# Designing a minibinder against dihydrofolate reductase

The target is dihydrofolate reductase from Alphaproteobacteria.

Target sequence: MSSKSSNTSLHLPKLAMIVARAKNGVIGVDGDLPWRLKGDLKFFKSVTLGKPVIMGRKTWESLPFKPLKGRANLVVSRRHDFDAQGARVFPSLGVAIAAGRAIADQTDVEEVMIIGGGAIYTAAFENVDVLYVTEVNTEPEGDTFFPEIDDDVWTCVEETNHAADEDNDHAFVMRKLVRKPV

Starting binder sequence: ISPPAFAEMMEDLGVVMSGFMRRMREALQALKSGEITKEQYEEIARNEKMKKMLLFAEVLRDHLA

Structure prediction before any mutation:
């Protein structure tokens, strides 16, 4: 009598988010960041490199250098009249996620990364498996917030502290969170 | 002319098929070289076919929704 337990081990590439947020939950003001953290930029690169990255059009337009090298750049927009050279443009988040999982699967990559902005984070949050969160020790005024992270749902599996210094305006903590088992 | 949504759907289905075919070729080579047994090959093939079907369904659902 053979067991069928191996059929339940099949996994699609996971959906992940990477975000930096203030203590008060702010992630942006007018499509820009109220801080400068080179250590967080290094973390961002180390987490996202080699993975498909999904972003909204405003986030794409805010990139100082585009496309993000070594990553498939997937932009969500119903418009197509902007400079998207080096990216694929998708009419919806759902389509971008499906494409991202296909690319991740094709390239033996375990995660598809959502990198913002606020509307994209809000739309995808209930479907995300992994969170990479930088908690920035500041409380700026802002109008865009990251969804609440419930400690009953999410558990921290990695944590690294970084003090403020000449390259980083504030102290910050980098965390990896995964959903607790049901 | 096909709309951009149809072209994107076909591209994404092509990406899924490409990943499936590459891994099936690798599994076949491993079987021929003796690195895996016939039973291991059949399990790999079953898992890859199911993964392909799940990715196809996701692509179709999101493009056609």
């Amino acid at each position: 009598m053979s067991s069928k337990s191996s059929n339940t081990s099949l996994h699609l590439p996971k959906l992940a988010m990477i975000v930096a947020r203030a203590k008060n939950g702010v992630i942006g003001v007018d499509g820009d960041l109220p801080w400068r953290l080179k250590g967080d930029l290094k973390f961002f690169k180390s987490v996202t490199l080699g993975k498909p990255v999904i972003m909204g059009r405003k986030t794409w337009e805010s990139l100082p250098f585009k496309p993000l090298k070594g990553r498939a750049n997937l932009v969500v927009s119903r418009r197509h009249d902007f400079d998207a050279q080096g990216a694929r443009v998708f009419p919806s988040l759902g389509v971008a996620i499906a494409a991202g999982r296909a690319i991740a699967d094709q390239t033996d990559v375990e995660e598809v990364m959502i990198i913002g902005g606020g509307a994209i984070y809000t739309a995808a949050f209930e479907n995300v498996d992994v969170l990479y969160v930088t908690e920035v020790n500041t409380e700026p005024e802002g109008d865009t917030f990251f969804p609440e992270i419930d400690d009953d749902v999410w558990t921290c599996v990695e944590e690294t502290n970084h003090a403020a210094d000449e390259d980083n305006d504030h102290a910050f903590v980098m965390r990896k969170l995964v959903r607790k088992p049901v | 002319i096909s709309p951009p949504a149809f072209a994107e759907m076909m591209e994404d289905l092509g990406v899924v098929m490409s990943g499936f075919m590459r891994r099936m070729r690798e599994a076949l080579q491993a079987l021929k070289s003796g690195e895996i047994t016939k039973e291991q090959y059949e399990e790999i093939a079953r898992n890859e076919k199911m993964k392909k079907m799940l990715l196809f369904a996701e692509v179709l659902r999101d493009h056609l929704a």

All structures and outcomes here are computed rather than measured, with each effect judged by comparing predicted interfaces.

## Round 1: E8K

E8, on the binder's first helix, forms a salt bridge with target R88. Lysine reverses its charge.

The E8K variant's predicted affinity for the target decreases. Its placement is uncertain, but repulsion between lysine and target R88 is a plausible cause. The starting design remains the current lead.

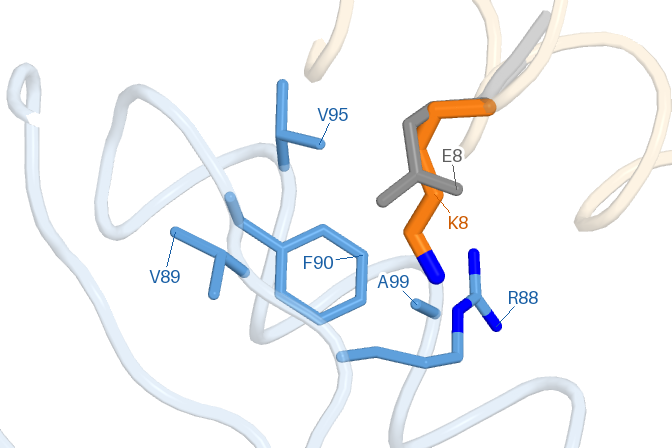
E8K laid onto the earlier pose near target R88 and F90, with the old side chain gray, the new one orange and target residues blue. Here and below, any dashes link polar atoms that lie close in one sampled model; the discussion ignores those that don't recur across predictions.

## Round 2: L55R

L55, on the binder's second helix, rests against target L12, R101 and D105. Arginine is longer and positively charged.

Predicted binding under L55R is severely impaired, and the change is dropped. No reliable pose emerges. Arginine probably fits poorly between the target's nonpolar L12 and positive R101.

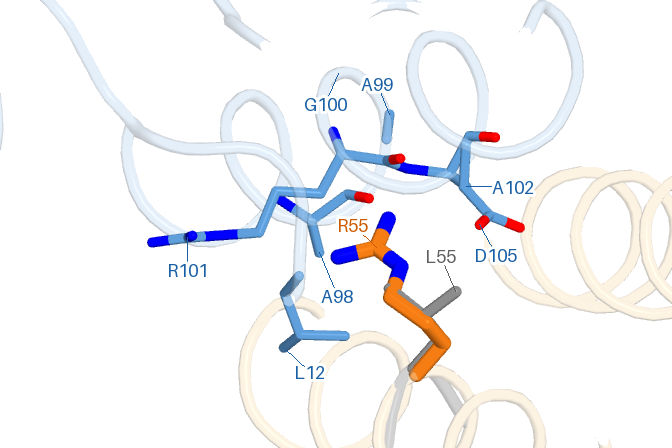
L55R overlaid on the earlier pose, beside target L12, R101 and D105.

## Round 3: R23D

On the first helix, binder R23 forms salt bridges with target D105 and D108 and a hydrogen bond to the D105 backbone. Aspartate is short and acidic.

Should the binder carry R23D, its affinity is expected to fall steeply, so R23 stays. The modelled complex is uncertain, but the change likely turns attraction to the target's aspartates into repulsion.

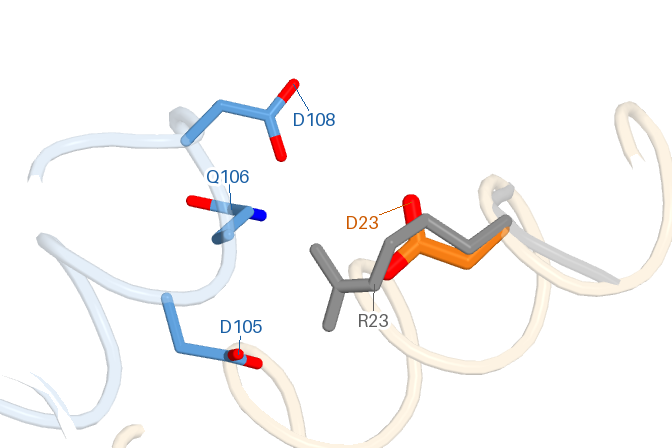
R23D overlaid on the earlier pose, near target D105, Q106 and D108.

## Round 4: D12Y

Binder D12, on the first helix, makes a salt bridge with target R88 and touches target A99. Tyrosine replaces the charge with an aromatic ring.

With D12Y in place, the binder is predicted to bind far more tightly, and this variant becomes the current lead. Y12 hydrogen-bonds to target R88 and lies against target R88, F90, A99 and I103. The ring appears to cover a largely hydrophobic patch that aspartate cannot fill, while keeping a polar link.

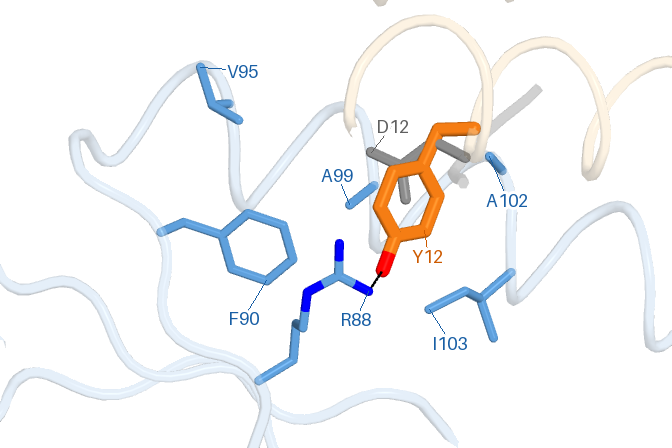
D12Y among target R88, F90, A99 and I103.

## Round 5: E8S

In the current lead, binder E8 pairs with target R88 and also contacts target F90. Serine is small and neutral.

The binder with E8S is predicted to outbind the current lead, so D12Y/E8S carries forward. S8 only grazes target F90 and V95, and these contacts do not explain the gain. Perhaps a smaller side chain leaves more room for binder Y12, one helical turn away.

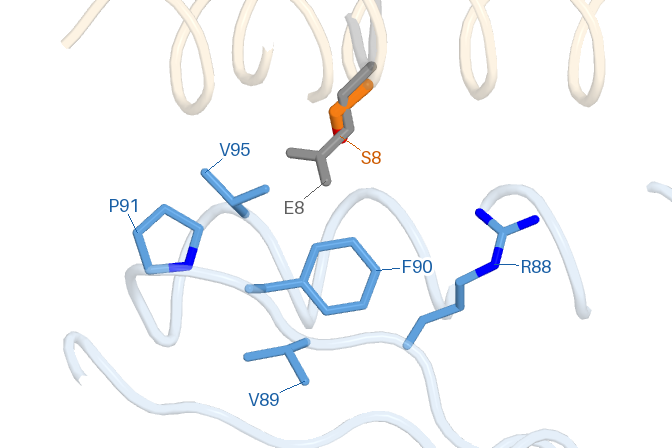
E8S near target R88, F90 and V95.

## Round 6: L55R

The change is now made in the D12Y/E8S background, where binder L55 still meets target L12, R101 and D105.

In the L55R variant, the binder's predicted hold on the target is much weaker, and leucine stays. Again the pose is unreliable. The gains on the first helix apparently cannot offset a charge at this packed site.

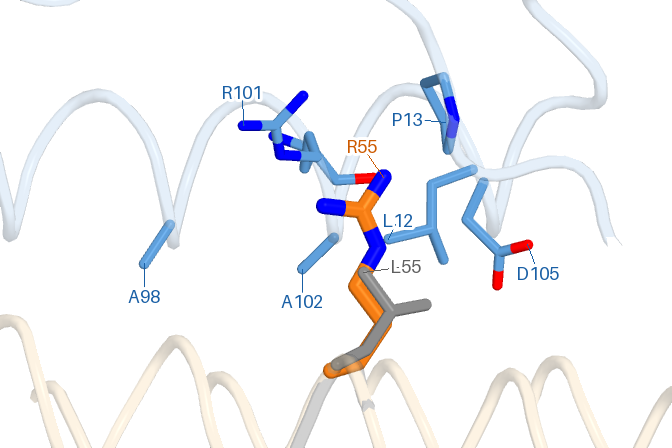
L55R superimposed on the earlier pose, with target L12, R101, A102 and D105.

## Round 7: V15S

Binder V15, midway along the first helix, sits against target A102 and Q106. Serine makes the position smaller and polar.

The V15S variant's computed affinity decreases, so valine is kept. S15 touches the same residues and adds a hydrogen bond to target Q106, while binder Y12 gains contact with target A102. These additions probably do not repay the loss of valine's nonpolar bulk.

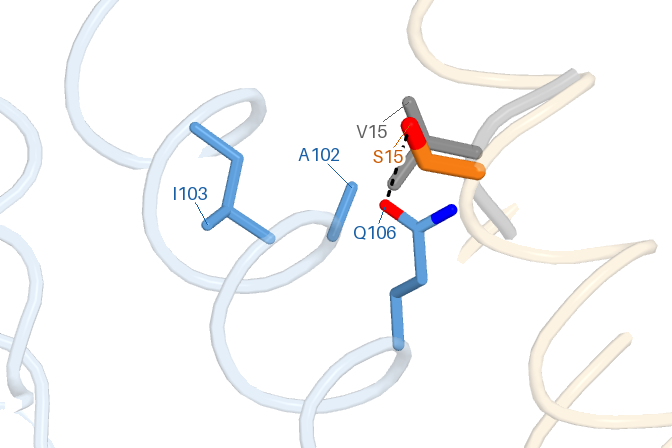
V15S facing target A102, I103 and Q106.

## Round 8: R22K

Binder R22, on the first helix, hydrogen-bonds to the backbone of target Q106 and forms a salt bridge with target D108. Lysine keeps the positive charge.

Modelled binding under R22K is impaired, and the current lead stands. K22 makes the same kinds of contact, so no lost partner explains the result. Arginine's broad guanidinium group may offer better hydrogen-bond geometry.

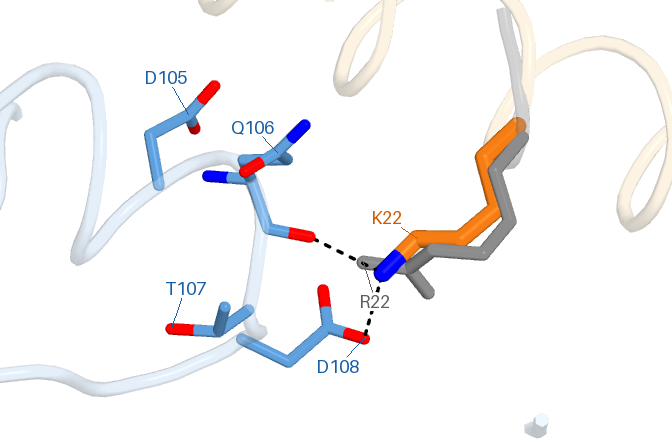
R22K beside target Q106 and D108.

## Round 9: R23K

The same substitution is made at binder R23, which pairs with target D105 and D108 and bonds to the D105 backbone.

Should the binder carry R23K, its predicted affinity falls, so arginine is retained. K23 preserves those interactions and leans on target D105, but like charges now approach: binder E26 nears target D108, and binder E48 nears target D105. Arginine may bridge this acidic cluster with less repulsion.

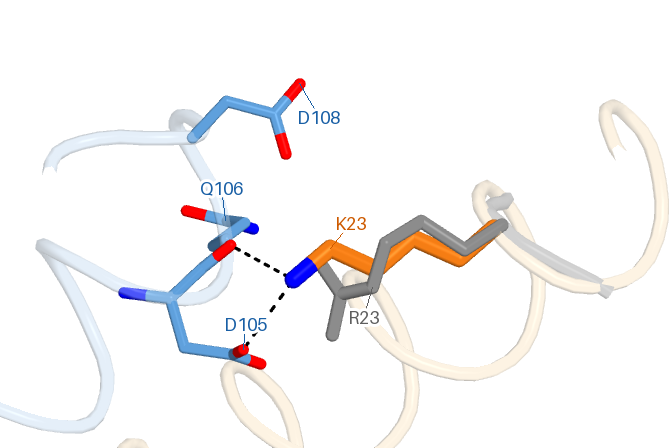
R23K with target D105, Q106 and D108.

## Round 10: E43H

Binder E43, on the second helix, only brushes target T8. Histidine replaces the acid with a mostly neutral ring.

Once E43H is introduced, the binder is predicted to bind about as before, and the change is not carried forward. H43 has no consistent target contact, suggesting that this position contributes little.

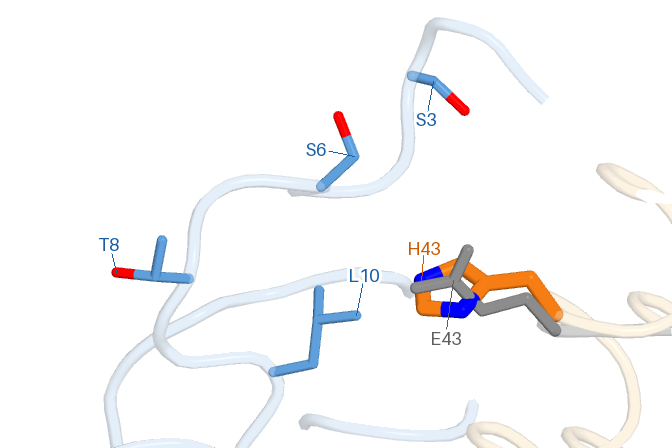
E43H with target S3, S6, T8 and L10.

## Round 11: L54R

Binder L54, on the second helix, contacts target L12. Arginine adds length and charge.

The binder with L54R roughly matches the current lead in predicted affinity, and leucine stays. R54 keeps the contact with target L12 and hydrogen-bonds to the backbone of target L10. Unlike its neighbor at 55, this position probably lets arginine pack with its stem while leaving its charged tip exposed.

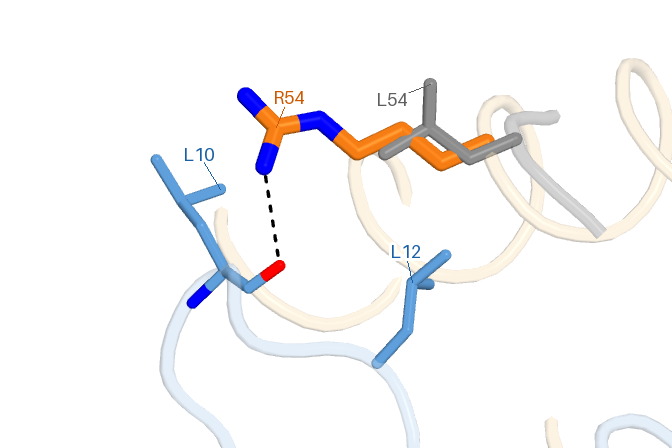
L54R next to target L10 and L12.

## Round 12: D62A

Near the end of the second helix, binder D62 lies against target G94 and V95. Alanine removes its carboxylate.

In the D62A variant, the binder's predicted hold is far stronger, making D12Y/E8S/D62A the current lead. A62 touches target V95 and gains no partners. The likely benefit is relief from holding an unpaired charge against a nonpolar surface.

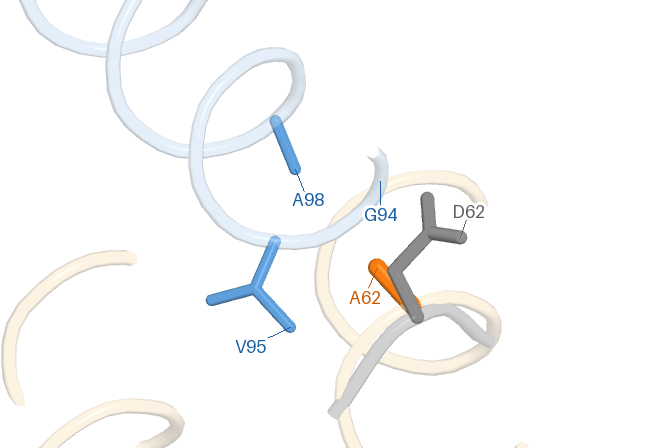
D62A opposite target G94, V95 and A98.

## Round 13: R23Y

Binder R23 still engages target D105 and D108. Tyrosine can donate a hydrogen bond but is uncharged.

The R23Y variant's predicted affinity decreases sharply, and the change is set aside. Y23 instead contacts target K4 and hydrogen-bonds to its backbone. Packing is lost between binder K51 and target D105, and between binder E58 and target R101. Target D105 gains a salt bridge with binder K52 but also lies close to the acidic binder E48. Losing arginine's salt bridges seems to unsettle the second helix too.

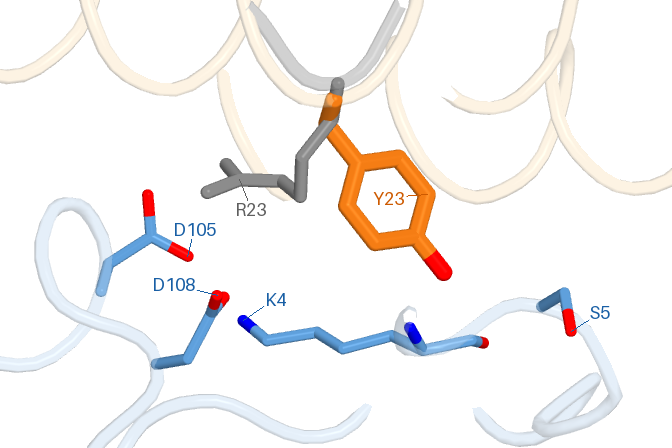
R23Y with target K4, S5, D105 and D108.

## Round 14: M50R

Binder M50, on the second helix, rests on target L10. Arginine is also long and flexible, but charged.

Predicted binding under M50R is essentially preserved, and the current lead keeps methionine. R50 still meets target L10, so its aliphatic stem presumably does the same job.

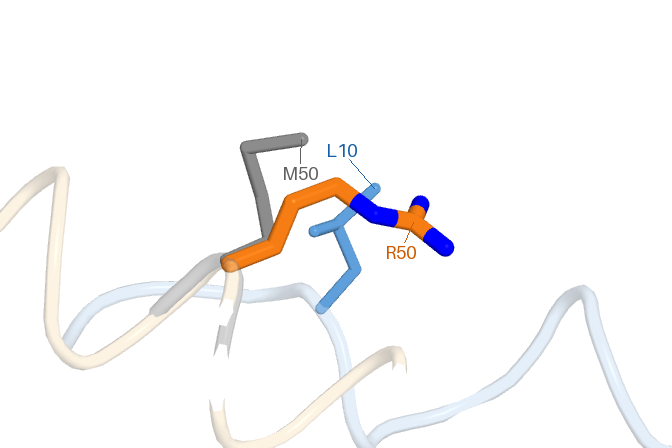
M50R alongside target L10.

## Round 15: A62G

Binder A62 contacts target V95. Glycine removes its methyl group.

Should the binder carry A62G, its affinity is predicted to fall, so alanine stays. G62 scarcely reaches target V95. Lost packing is the likely cause, perhaps compounded by a more flexible helix end.

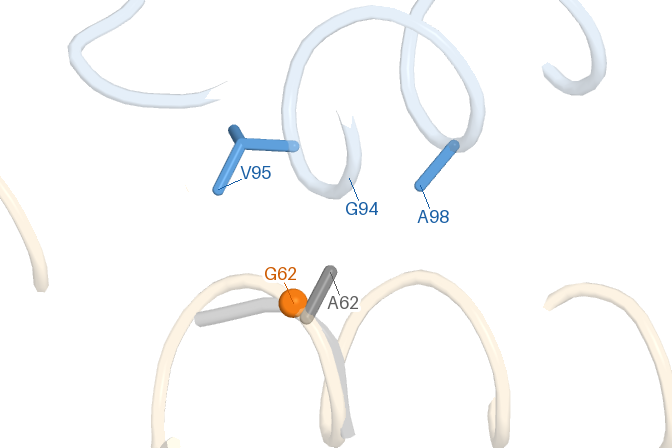
A62G near target G94, V95 and A98.

## Round 16: A62N

Binder A62, still against target V95, becomes asparagine, which is larger and polar.

With A62N, the binder is expected to bind much as before, and the current lead is unchanged. N62 touches target G94 and V95, as aspartate does in the starting design. Since the two are similar in size, aspartate's charge is the likelier source of its penalty.

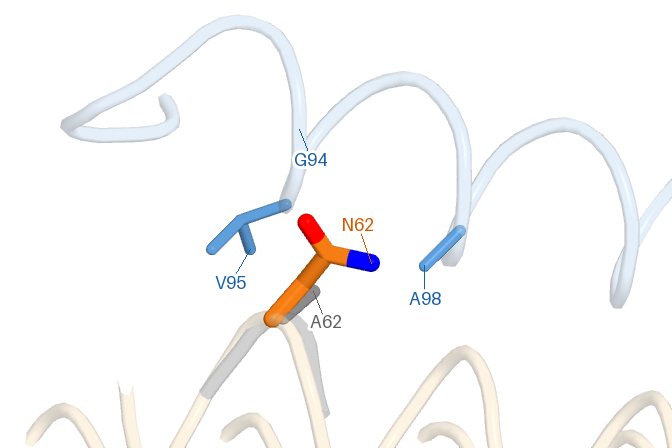
A62N beside target G94, V95 and A98.

## The resulting design: E8S/D12Y/D62A

The best design overall carries E8S/D12Y/D62A. It is predicted to bind far better than the start, and its interface is modelled with confidence.

Final binder sequence: ISPPAFASMMEYLGVVMSGFMRRMREALQALKSGEITKEQYEEIARNEKMKKMLLFAEVLRAHLA

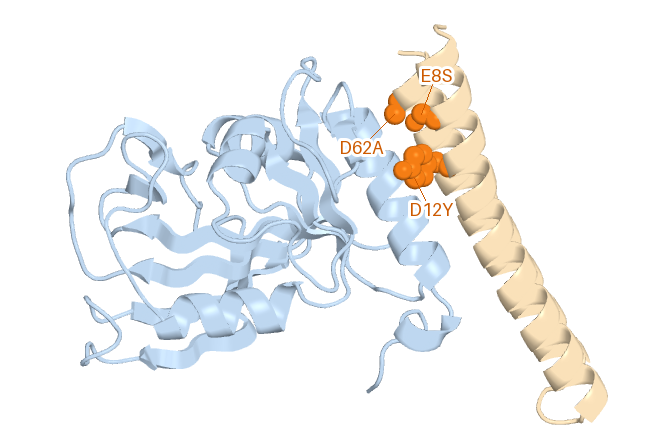
The whole complex, with the target pale blue, the binder pale orange and the E8S/D12Y/D62A side chains as orange spheres.

## What this target wants from a binder

On the binder's first helix, the predictions favor tyrosine at 12, covering target F90, A99 and I103 while bonding to target R88. They prefer nonpolar valine to serine at 15, and small, neutral serine at 8 alongside that tyrosine. Around target D105 and D108, they favor arginine at both 22 and 23, where even lysine falls short.

On the second helix, they favor leucine at 55, against target L12, and a small uncharged side chain such as alanine or asparagine at 62, against target V95. Binder positions 50 and 54 tolerate arginine, and 43 tolerates histidine. Binder E11, K51 and E58 form modelled salt bridges with target R88, D105 and R101 respectively, though their importance is untested.

The largest predicted penalties come from arginine at binder position 55, aspartate or tyrosine at 23, and aspartate at 12 or 62. Lysine at 8 and glycine at 62 are also disfavored.